# Substitutions in an antibody Fv against an Oscillibacter ferredoxin-type protein

The target was a 4Fe-4S ferredoxin-type domain-containing protein from an unclassified Oscillibacter, or possibly one domain of it: MKRSDYLKLCVSAAMLTYRKPKVLYAGIEYYPEGYEMRFDKSGKAIHTAILRDCAKKNCLFYCPLKKVQEVARDE

The starting binder was an antibody Fv: VH: EVQLVESGGGLVQPGGSLKLSCAASGFTISTRSMHWVRQASGKGLEWVGRIRSKLRGSATAYAASMRGRLTISRDDSKNTAFLQMNSLKSDDTAMYYCVILSFVRGAQWGQGTLVTVSS VL: DIVMTQSPLSLSVTPGEPASISCRSSQSSLHSDGKNDYEWYLQKPGQSPQPLIYLDSNRASGVPDRFSGSGSGTDFTLKIIRVEAEDAGTYYCMQNLQGLLTFGQGTRLEIK

The two are predicted to dock like this:
Amino acid sequence: MKRSDYLKLCVSAAMLTYRKPKVLYAGIEYYPEGYEMRFDKSGKAIHTAILRDCAKKNCLFYCPLKKVQEVARDE
Amino acid sequence: EVQLVESGGGLVQPGGSLKLSCAASGFTISTRSMHWVRQASGKGLEWVGRIRSKLRGSATAYAASMRGRLTISRDDSKNTAFLQMNSLKSDDTAMYYCVILSFVRGAQWGQGTLVTVSS
Amino acid sequence: DIVMTQSPLSLSVTPGEPASISCRSSQSSLHSDGKNDYEWYLQKPGQSPQPLIYLDSNRASGVPDRFSGSGSGTDFTLKIIRVEAEDAGTYYCMQNLQGLLTFGQGTRLEIK
Repeated sequence: MKRSDYLKLCVSAAMLTYRKPKVLYAGIEYYPEGYEMRFDKSGKAIHTAILRDCAKKNCLFYCPLKKVQEVARDE
Repeated sequence: EVQLVESGGGLVQPGGSLKLSCAASGFTISTRSMHWVRQASGKGLEWVGRIRSKLRGSATAYAASMRGRLTISRDDSKNTAFLQMNSLKSDDTAMYYCVILSFVRGAQWGQGTLVTVSS
Repeated sequence: DIVMTQSPLSLSVTPGEPASISCRSSQSSLHSDGKNDYEWYLQKPGQSPQPLIYLDSNRASGVPDRFSGSGSGTDFTLKIIRVEAEDAGTYYCMQNLQGLLTFGQGTRLEIK
């Protein structure tokens, strides 16, 4: 998903206690927690989503932002 | 670019049936509820029903006025939702929109497809 | 059954002046976060509805900051602090109660 859209979800997830936004990665739902950008040796940007496990709240996953999908509000 | 395109509208006689399609592009519908909303010419917006994602059992809900005459379905492999309408009446004449709700952009609407029920 | 009532149904405003549209629901949709799930849409002539406000007070992408939503319980208000010619159209409120949507009857805004 777009970086700007994902960052808006991260802000909403931090502010809401009910109807927290979720995202889907590899068939599993997560809370959007954060974002990281790095550059590879060729200077290409690598965009990473930081996702929180919905069940094990102390677990974070780092995954490519392009593979993350928004879950609709009324889900 | 996120886009919703409705199709399948047209002229149909009272008592007839029609199946509308809502094709999505720029995103996958697999995580989304798909809503149908209609608007008769010169009138307000009326919610028709919705289907939830497969993660939520593809659960459907319908407006009370439409109960028994509608079936909403989805085919995630075609990135498309459907509205089957039966026993059509003249007061079903309207523009039919599909709609998704987002935390980021609010609701996203298609352009609509016109259904005309007339003798 | 939920009924959404808008007031006024028609409004004529001089450019540069404020406008206010209210919406009342027959049933509150309060959540534990203290927010209702109310939305506002603008339908310009010949167009599909477009989002203005969602989750009671959040502006949709690209919506000018002269638009604001507020309210609590069953009473909600859309305000435009300085109306412009491009704001003409019909405004709808909507309540989302756990995926069941109900629309208000609409408010037509005309520019003098």

The site centred on the target's C-terminal loop, Q69 to E75, which carries the acidic E70, D74 and E75 and the basic R73. The heavy chain's complementarity-determining regions (CDRs) lay along this loop, also reaching target L24 and E29 in strands and D5 and L9 in a helix. The light chain met target Y18, R19 and R73.

Binder residues are marked heavy or light, and numbering is sequential along each chain. All structures and outcomes came from comparing computed predictions, and none was measured.

## Trial 1: R to P at heavy position 56

With R to P at heavy position 56, in CDR-H2, the modelled interface deteriorated. The arginine, although close to the positive target K22, had formed a salt bridge with target E29 and both packed against and hydrogen-bonded to target E75. Proline lacks that reach and charge, a plausible cause, but its own contacts could not be reliably predicted. The starting design was retained.

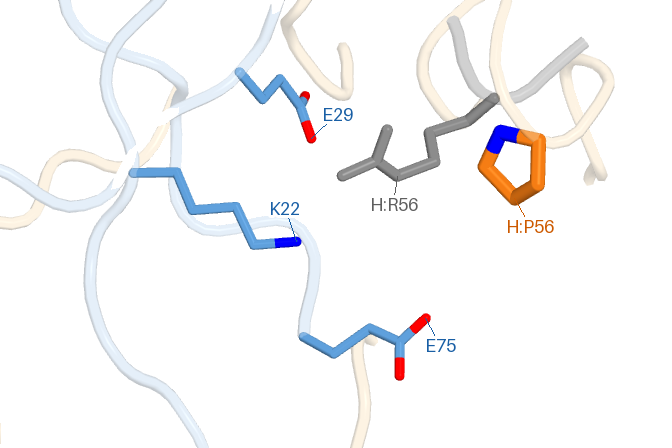
R to P at heavy position 56, with the old side chain in gray, the new in orange, and target K22, E29 and E75 in blue. These views use one predicted model apiece and draw its polar contacts as dashes; the text goes by what most predictions agree on, which may be fewer bonds.

## Trial 2: R to H at heavy position 32

The modelled interface improved with R to H at heavy position 32, in CDR-H1. Histidine kept the packing against target A72 but gave up arginine's contacts with target E70, including a salt bridge. Elsewhere, light Y54 gained packing against target R73, light D37 lost its salt bridge to that residue, and heavy V104 left target K8. A compact ring may fit better here, although the contacts alone do not explain the gain. The substitution was carried forward.

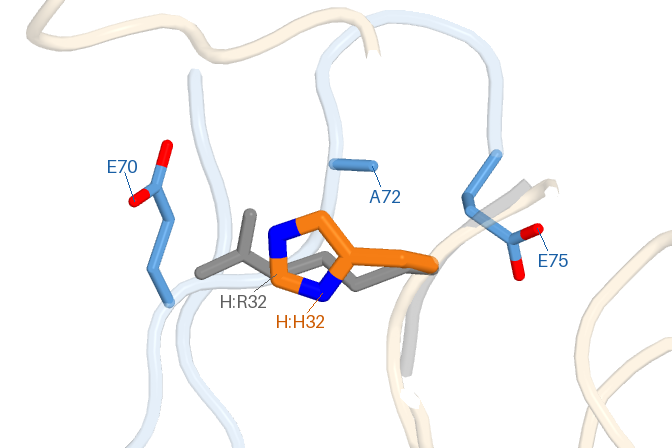
R to H at heavy position 32, with target E70, A72 and E75.

## Trial 3: S to G at heavy position 53

S to G at heavy position 53, in CDR-H2, left the modelled interface essentially unchanged. The side-chain hydrogen bond to target E75 disappeared, but the backbone bond survived, and heavy L55 gained packing against target L24. The hydroxyl thus seemed dispensable when glycine took its place. Serine was retained.

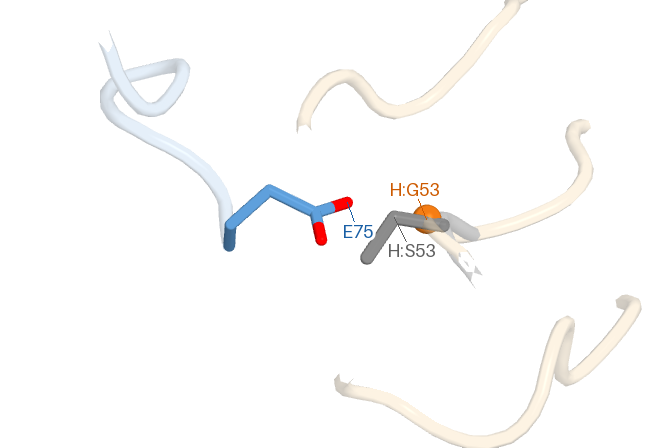
S to G at heavy position 53, beside target E75.

## Trial 4: S to A at heavy position 53

After S to A at heavy position 53, the modelled interface deteriorated. Alanine held no stable contact, losing even the backbone bond to target E75. Heavy H35 and L101 also lost contacts with target D74, as did heavy L55 with target E29. Since glycine was tolerated, the missing hydroxyl cannot be the whole explanation. Perhaps the loop needed either serine's hydrogen bonding or glycine's small size and flexibility. Alanine was not kept.

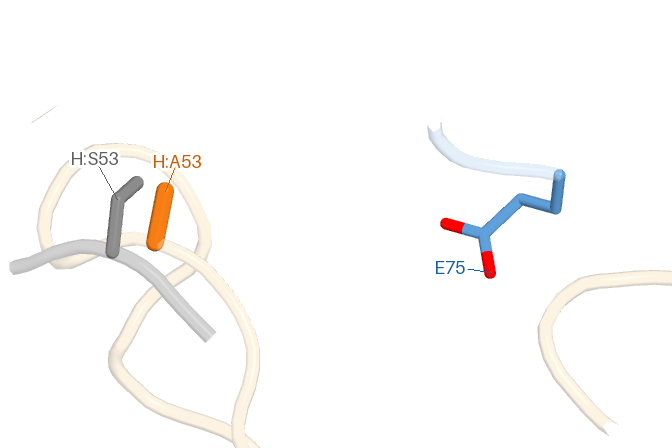
S to A at heavy position 53, beside target E75.

## Trial 5: T to L at heavy 28, R to L at heavy 56, F to Q at heavy 103, K to I at light 35

This trial combined T to L at heavy position 28, R to L at heavy 56, F to Q at heavy 103 and K to I at light 35. The modelled interface deteriorated sharply, and the set was discarded.

Heavy F103, in CDR-H3, had rested among target L9, K20, P21 and R73, whose hydrocarbon portions suit an aromatic ring. Heavy T28 had bonded to target Q69, heavy R56 had paired with target E29, and light K35 had lain against target L16. No dependable arrangement emerged for the variant. Losing the ring and the salt bridge probably mattered, but their effects could not be separated.

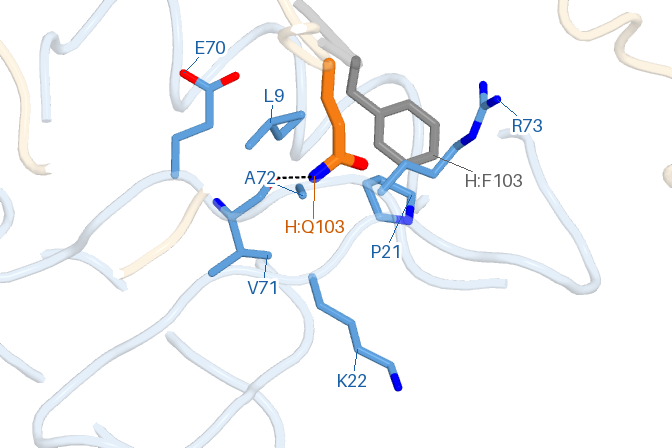
F to Q at heavy position 103, with target residues including L9, P21, E70 and R73.

## Trial 6: S to L at heavy 30, T to Y at heavy 31, S to M at heavy 33, D to Q at light 33

When S to L at heavy position 30, T to Y at heavy 31, S to M at heavy 33 and D to Q at light 33 were made together, the modelled interface deteriorated. Heavy Y31 kept its contacts with target L24 and A72 and reached Q69, but lost those with V71 and the E70 backbone. Heavy M33 exchanged hydrogen bonds to target E75 for packing against D74, probably a poor trade on an acidic surface. Heavy L30 lost a marginal contact with target Q69, and light Q33 no longer met target Y18. None was kept.

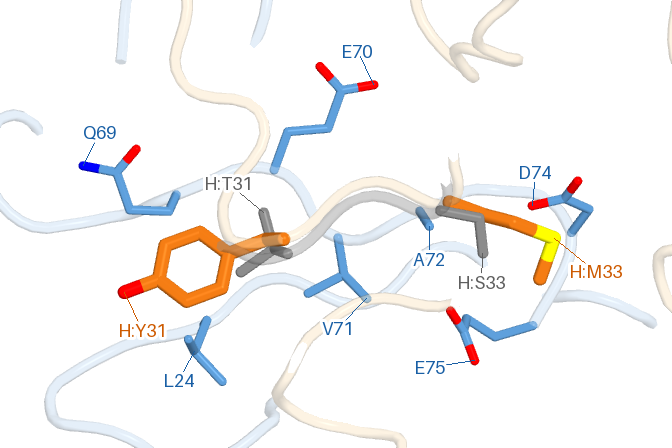
T to Y at heavy position 31 and S to M at heavy 33, with target residues including L24, V71, D74 and E75.

## Trial 7: S to G at heavy 53, R to F at heavy 56, S to K at heavy 102, D to R at light 33

S to G at heavy position 53 was joined by R to F at heavy 56, S to K at heavy 102 and D to R at light 33. The modelled interface deteriorated greatly, and the binder could not be placed with confidence. The old side chains had engaged target E75, E29, E70 and Y18. Glycine alone had been tolerated, which pointed to the other substitutions or their combination. Light R33, for instance, may have repelled the nearby target R19. The set was dropped.

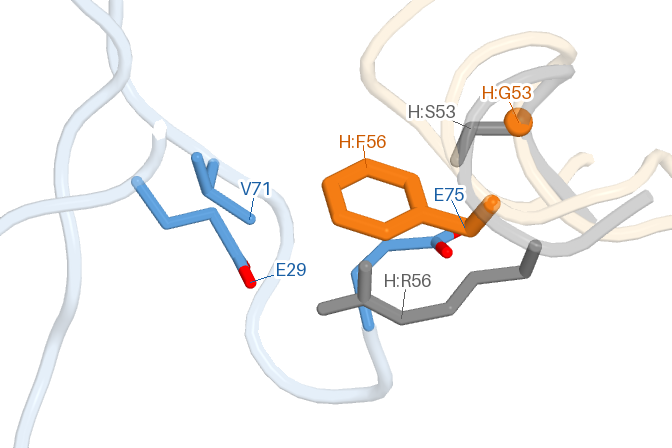
R to F at heavy position 56 and S to G at heavy 53, with target E29, V71 and E75.

## Trial 8: T to N at heavy position 31

T to N at heavy position 31, in CDR-H1, made the modelled interface deteriorate. Asparagine preserved the hydrogen bonds to the backbone of target E70 and A72 and the packing against L24, but lost the packing against V71. Threonine's branched, methyl-bearing side chain probably supplied a nonpolar fit that an amide could not. Threonine stayed.

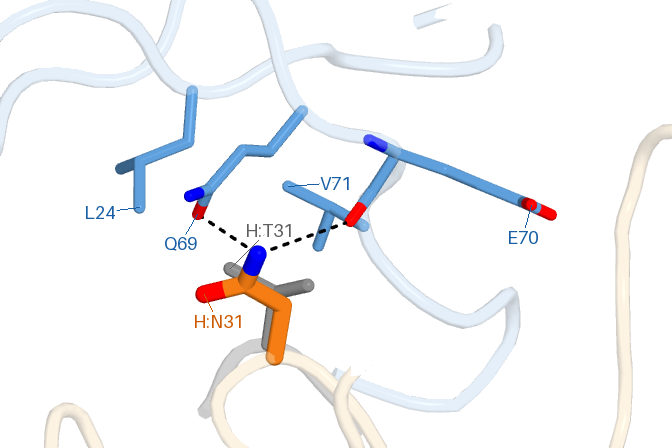
T to N at heavy position 31, with target L24, Q69, E70 and V71.

## Trial 9: Y to W at light position 54

The modelled interface was much the same after Y to W at light position 54, in the framework. Either ring lay against target R73, and heavy L55 gained contact with target L24. The larger aromatic surface apparently added little, and tyrosine was retained.

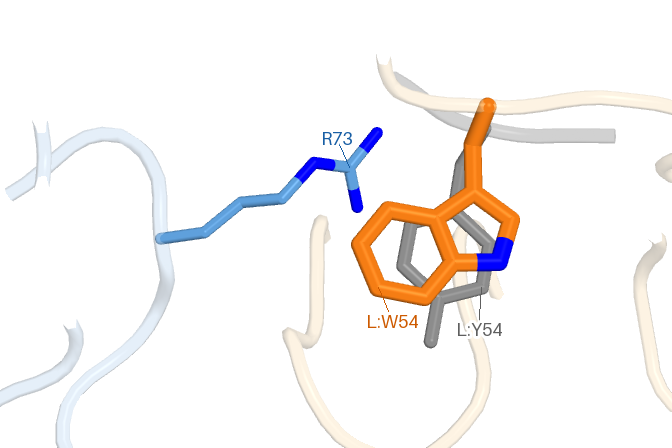
Y to W at light position 54, beside target R73.

## Trial 10: S to T at heavy position 33

With S to T at heavy position 33, in CDR-H1, the modelled interface improved. Threonine preserved serine's backbone and side-chain hydrogen bonds to target E75 and added packing against D74. Heavy R52 also gained a bond to the target D74 backbone. The extra methyl group probably filled space without sacrificing the hydroxyl, which methionine had lacked. Heavy T33 joined heavy H32 in the best design so far.

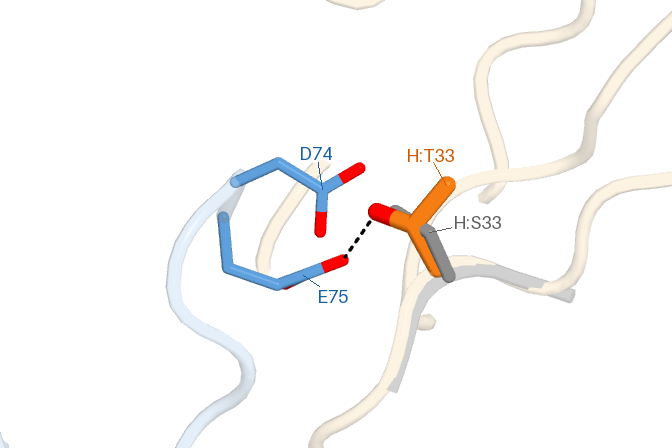
S to T at heavy position 33, with target D74 and E75.

## Trial 11: R to H at heavy 56, S to N at light 32, N to R at light 36, Y to N at light 54

Under the combination of R to H at heavy position 56, S to N at light 32, N to R at light 36 and Y to N at light 54, the modelled interface deteriorated. Heavy H56 still lay against target E75, but made a hydrogen bond to E29 in place of the salt bridge. Light N32 made no lasting contact, light R36 only grazed target R19, and light N54 still met target R73.

Heavy T28 also lost its bond to target Q69, while heavy R52 switched from the backbone of target D74 to that of E75. Weaker charge pairing was one possible cause among these changes. The set was rejected.

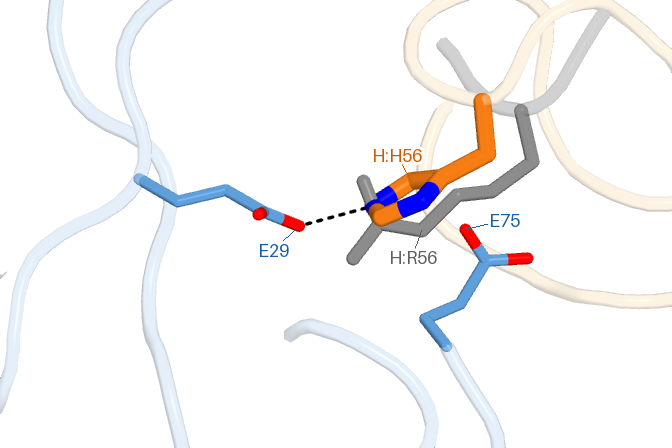
R to H at heavy position 56, with target E29 and E75.

## Trial 12: D to T at light position 37

The modelled interface deteriorated with D to T at light position 37, in CDR-L1. Both residues only brushed target R19, and the loss of the bond from heavy T28 to target Q69 occurred elsewhere, so local contacts did not explain the result. Aspartate's negative charge may have helped near target R19 and R73 even without close contact. It was retained.

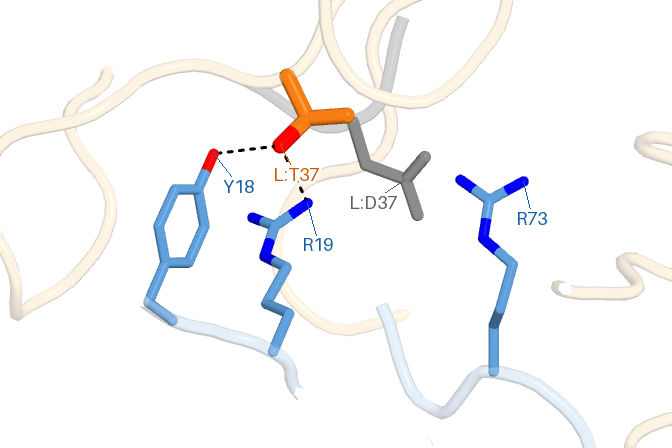
D to T at light position 37, with target Y18, R19 and R73.

## Trial 13: T to D at heavy 33, S to R at heavy 53, S to G at heavy 102, K to L at light 35

T to D at heavy position 33 came with S to R at heavy 53, S to G at heavy 102 and K to L at light 35. The modelled interface deteriorated severely, and the binder shifted on the target.

Heavy D33 placed a negative charge beside target D74 and E75, a likely source of repulsion. Heavy D33 and R53 both lacked the former hydrogen bonds to target E75, the arginine bonding instead to the backbone of target A72 and R73. Heavy G102 lost the bond to target E70, and heavy T31 lost its bonds to the target backbone. New contacts, including light L35 with target L16 and heavy H35 with target E75, did not compensate. Nothing was carried forward.

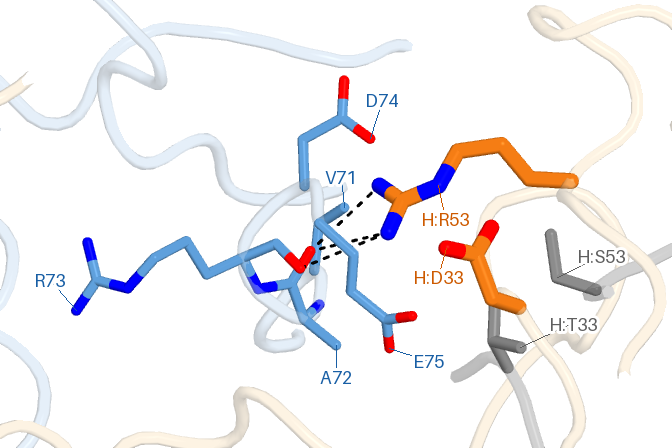
T to D at heavy position 33 and S to R at heavy 53, with target V71 through E75.

## Trial 14: T to G at heavy 28, S to N at heavy 30, G to L at heavy 106, H to N at light 31

This trial combined T to G at heavy position 28, S to N at heavy 30, G to L at heavy 106 and H to N at light 31. The modelled interface improved, and all were kept.

Heavy N30 took over the hydrogen bond to target Q69 from heavy position 28. The backbones of heavy L106 and V104 gained bonds to target R73 and E70, respectively, and heavy R56 bonded to the target E75 backbone. Light N31 stayed against target R19 without histidine's hydrogen bond, and light Y54 left target R73. Replacing a flexible glycine may have steadied CDR-H3, but no single substitution could be credited.

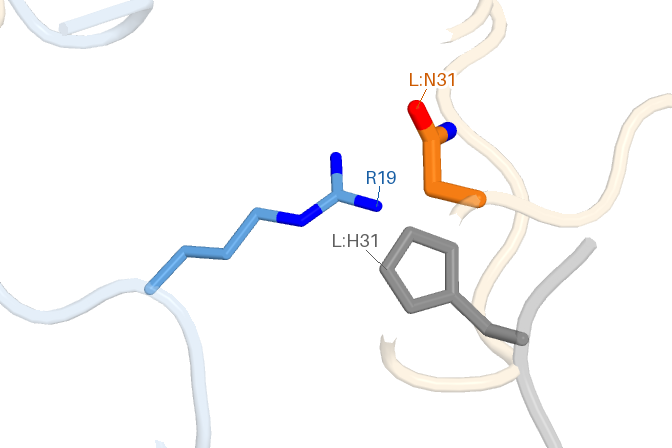
H to N at light position 31 beside target R19, with the old binder superimposed on the new pose.

## Trial 15: G to S at heavy position 28

G to S at heavy position 28, in CDR-H1, made no appreciable difference to the modelled interface. Serine, like glycine, only skimmed target Q69, and its hydroxyl found no target partner. Glycine stayed.

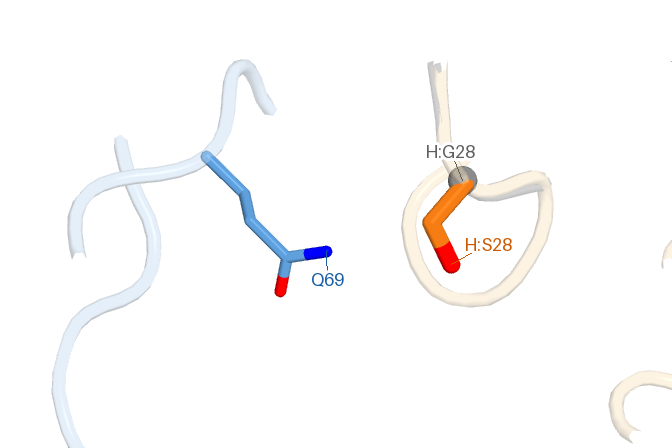
G to S at heavy position 28, beside target Q69.

## Trial 16: L to P at heavy position 101

After L to P at heavy position 101, in CDR-H3, the modelled interface deteriorated. Packing against target R73 and D74 persisted, and light N96 gained a bond to target D74, but the backbone-to-backbone hydrogen bond with target R73 vanished. Proline has no amide hydrogen and restricts backbone geometry, either of which could explain that loss. It was not adopted.

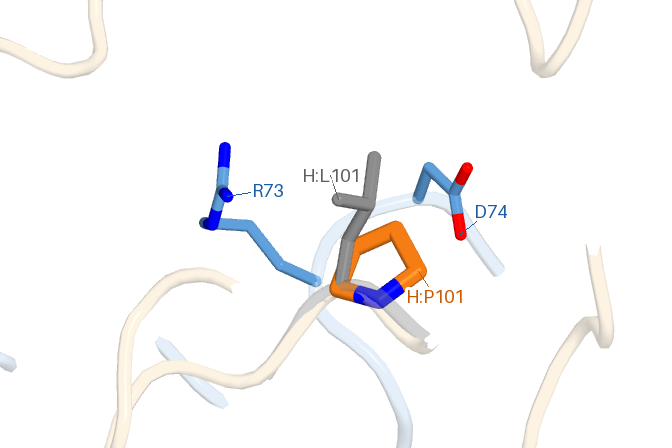
L to P at heavy position 101, with target R73 and D74.

## Trial 17: L to F at heavy position 101

The modelled interface held steady with L to F at heavy position 101. Phenylalanine preserved both the packing against target R73 and D74 and the backbone bond, while light D33 gained packing against target R19. Taken with the proline result, this suggested that the backbone mattered more here than the exact hydrophobic side chain. Leucine was retained.

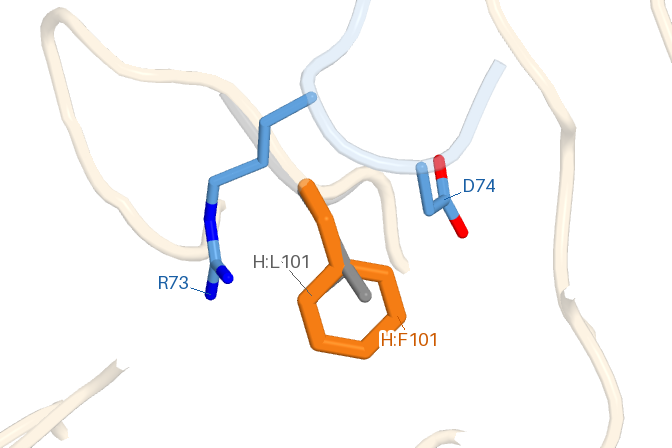
L to F at heavy position 101, with target R73 and D74.

## The substitutions carried forward

The best design overall came from trial 14: VH: EVQLVESGGGLVQPGGSLKLSCAASGFGINTHTMHWVRQASGKGLEWVGRIRSKLRGSATAYAASMRGRLTISRDDSKNTAFLQMNSLKSDDTAMYYCVILSFVRLAQWGQGTLVTVSS VL: DIVMTQSPLSLSVTPGEPASISCRSSQSSLNSDGKNDYEWYLQKPGQSPQPLIYLDSNRASGVPDRFSGSGSGTDFTLKIIRVEAEDAGTYYCMQNLQGLLTFGQGTRLEIK

Its heavy chain carried T to G at position 28, S to N at 30, R to H at 32, S to T at 33 and G to L at 106, and its light chain carried H to N at 31. Its modelled interface was greatly improved over the start and was predicted with confidence.

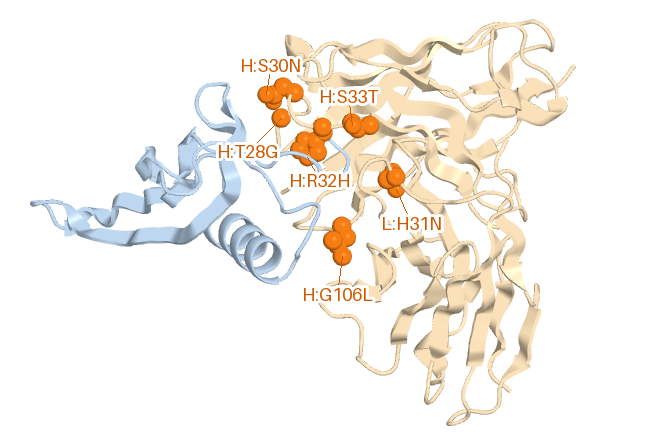
The final complex, with the target pale blue, the binder pale orange and side chains that differ from the start as orange spheres.

## What this target wants from a binder

The predictions favored a binder that followed the target's C-terminal loop with hydrogen bonds and compact side chains: threonine at heavy 31 and 33, histidine at heavy 32, and serine or glycine at heavy 53. Heavy 101 accepted leucine or phenylalanine, both of which kept the backbone bond to target R73. Heavy F103 supplied broad nonpolar packing, although it was never tested alone.

Around this core, the favored designs matched charges, with heavy R56 facing target E29, heavy R105 facing target D5, light D33 and D37 facing target R19, and light E39 facing target R73.

The predictions disfavored proline at heavy 56 or 101, alanine at heavy 53, asparagine at heavy 31 and threonine at light 37. On the less certain evidence of combined substitutions, they also argued against a long or acidic side chain at heavy 33, beside target D74 and E75.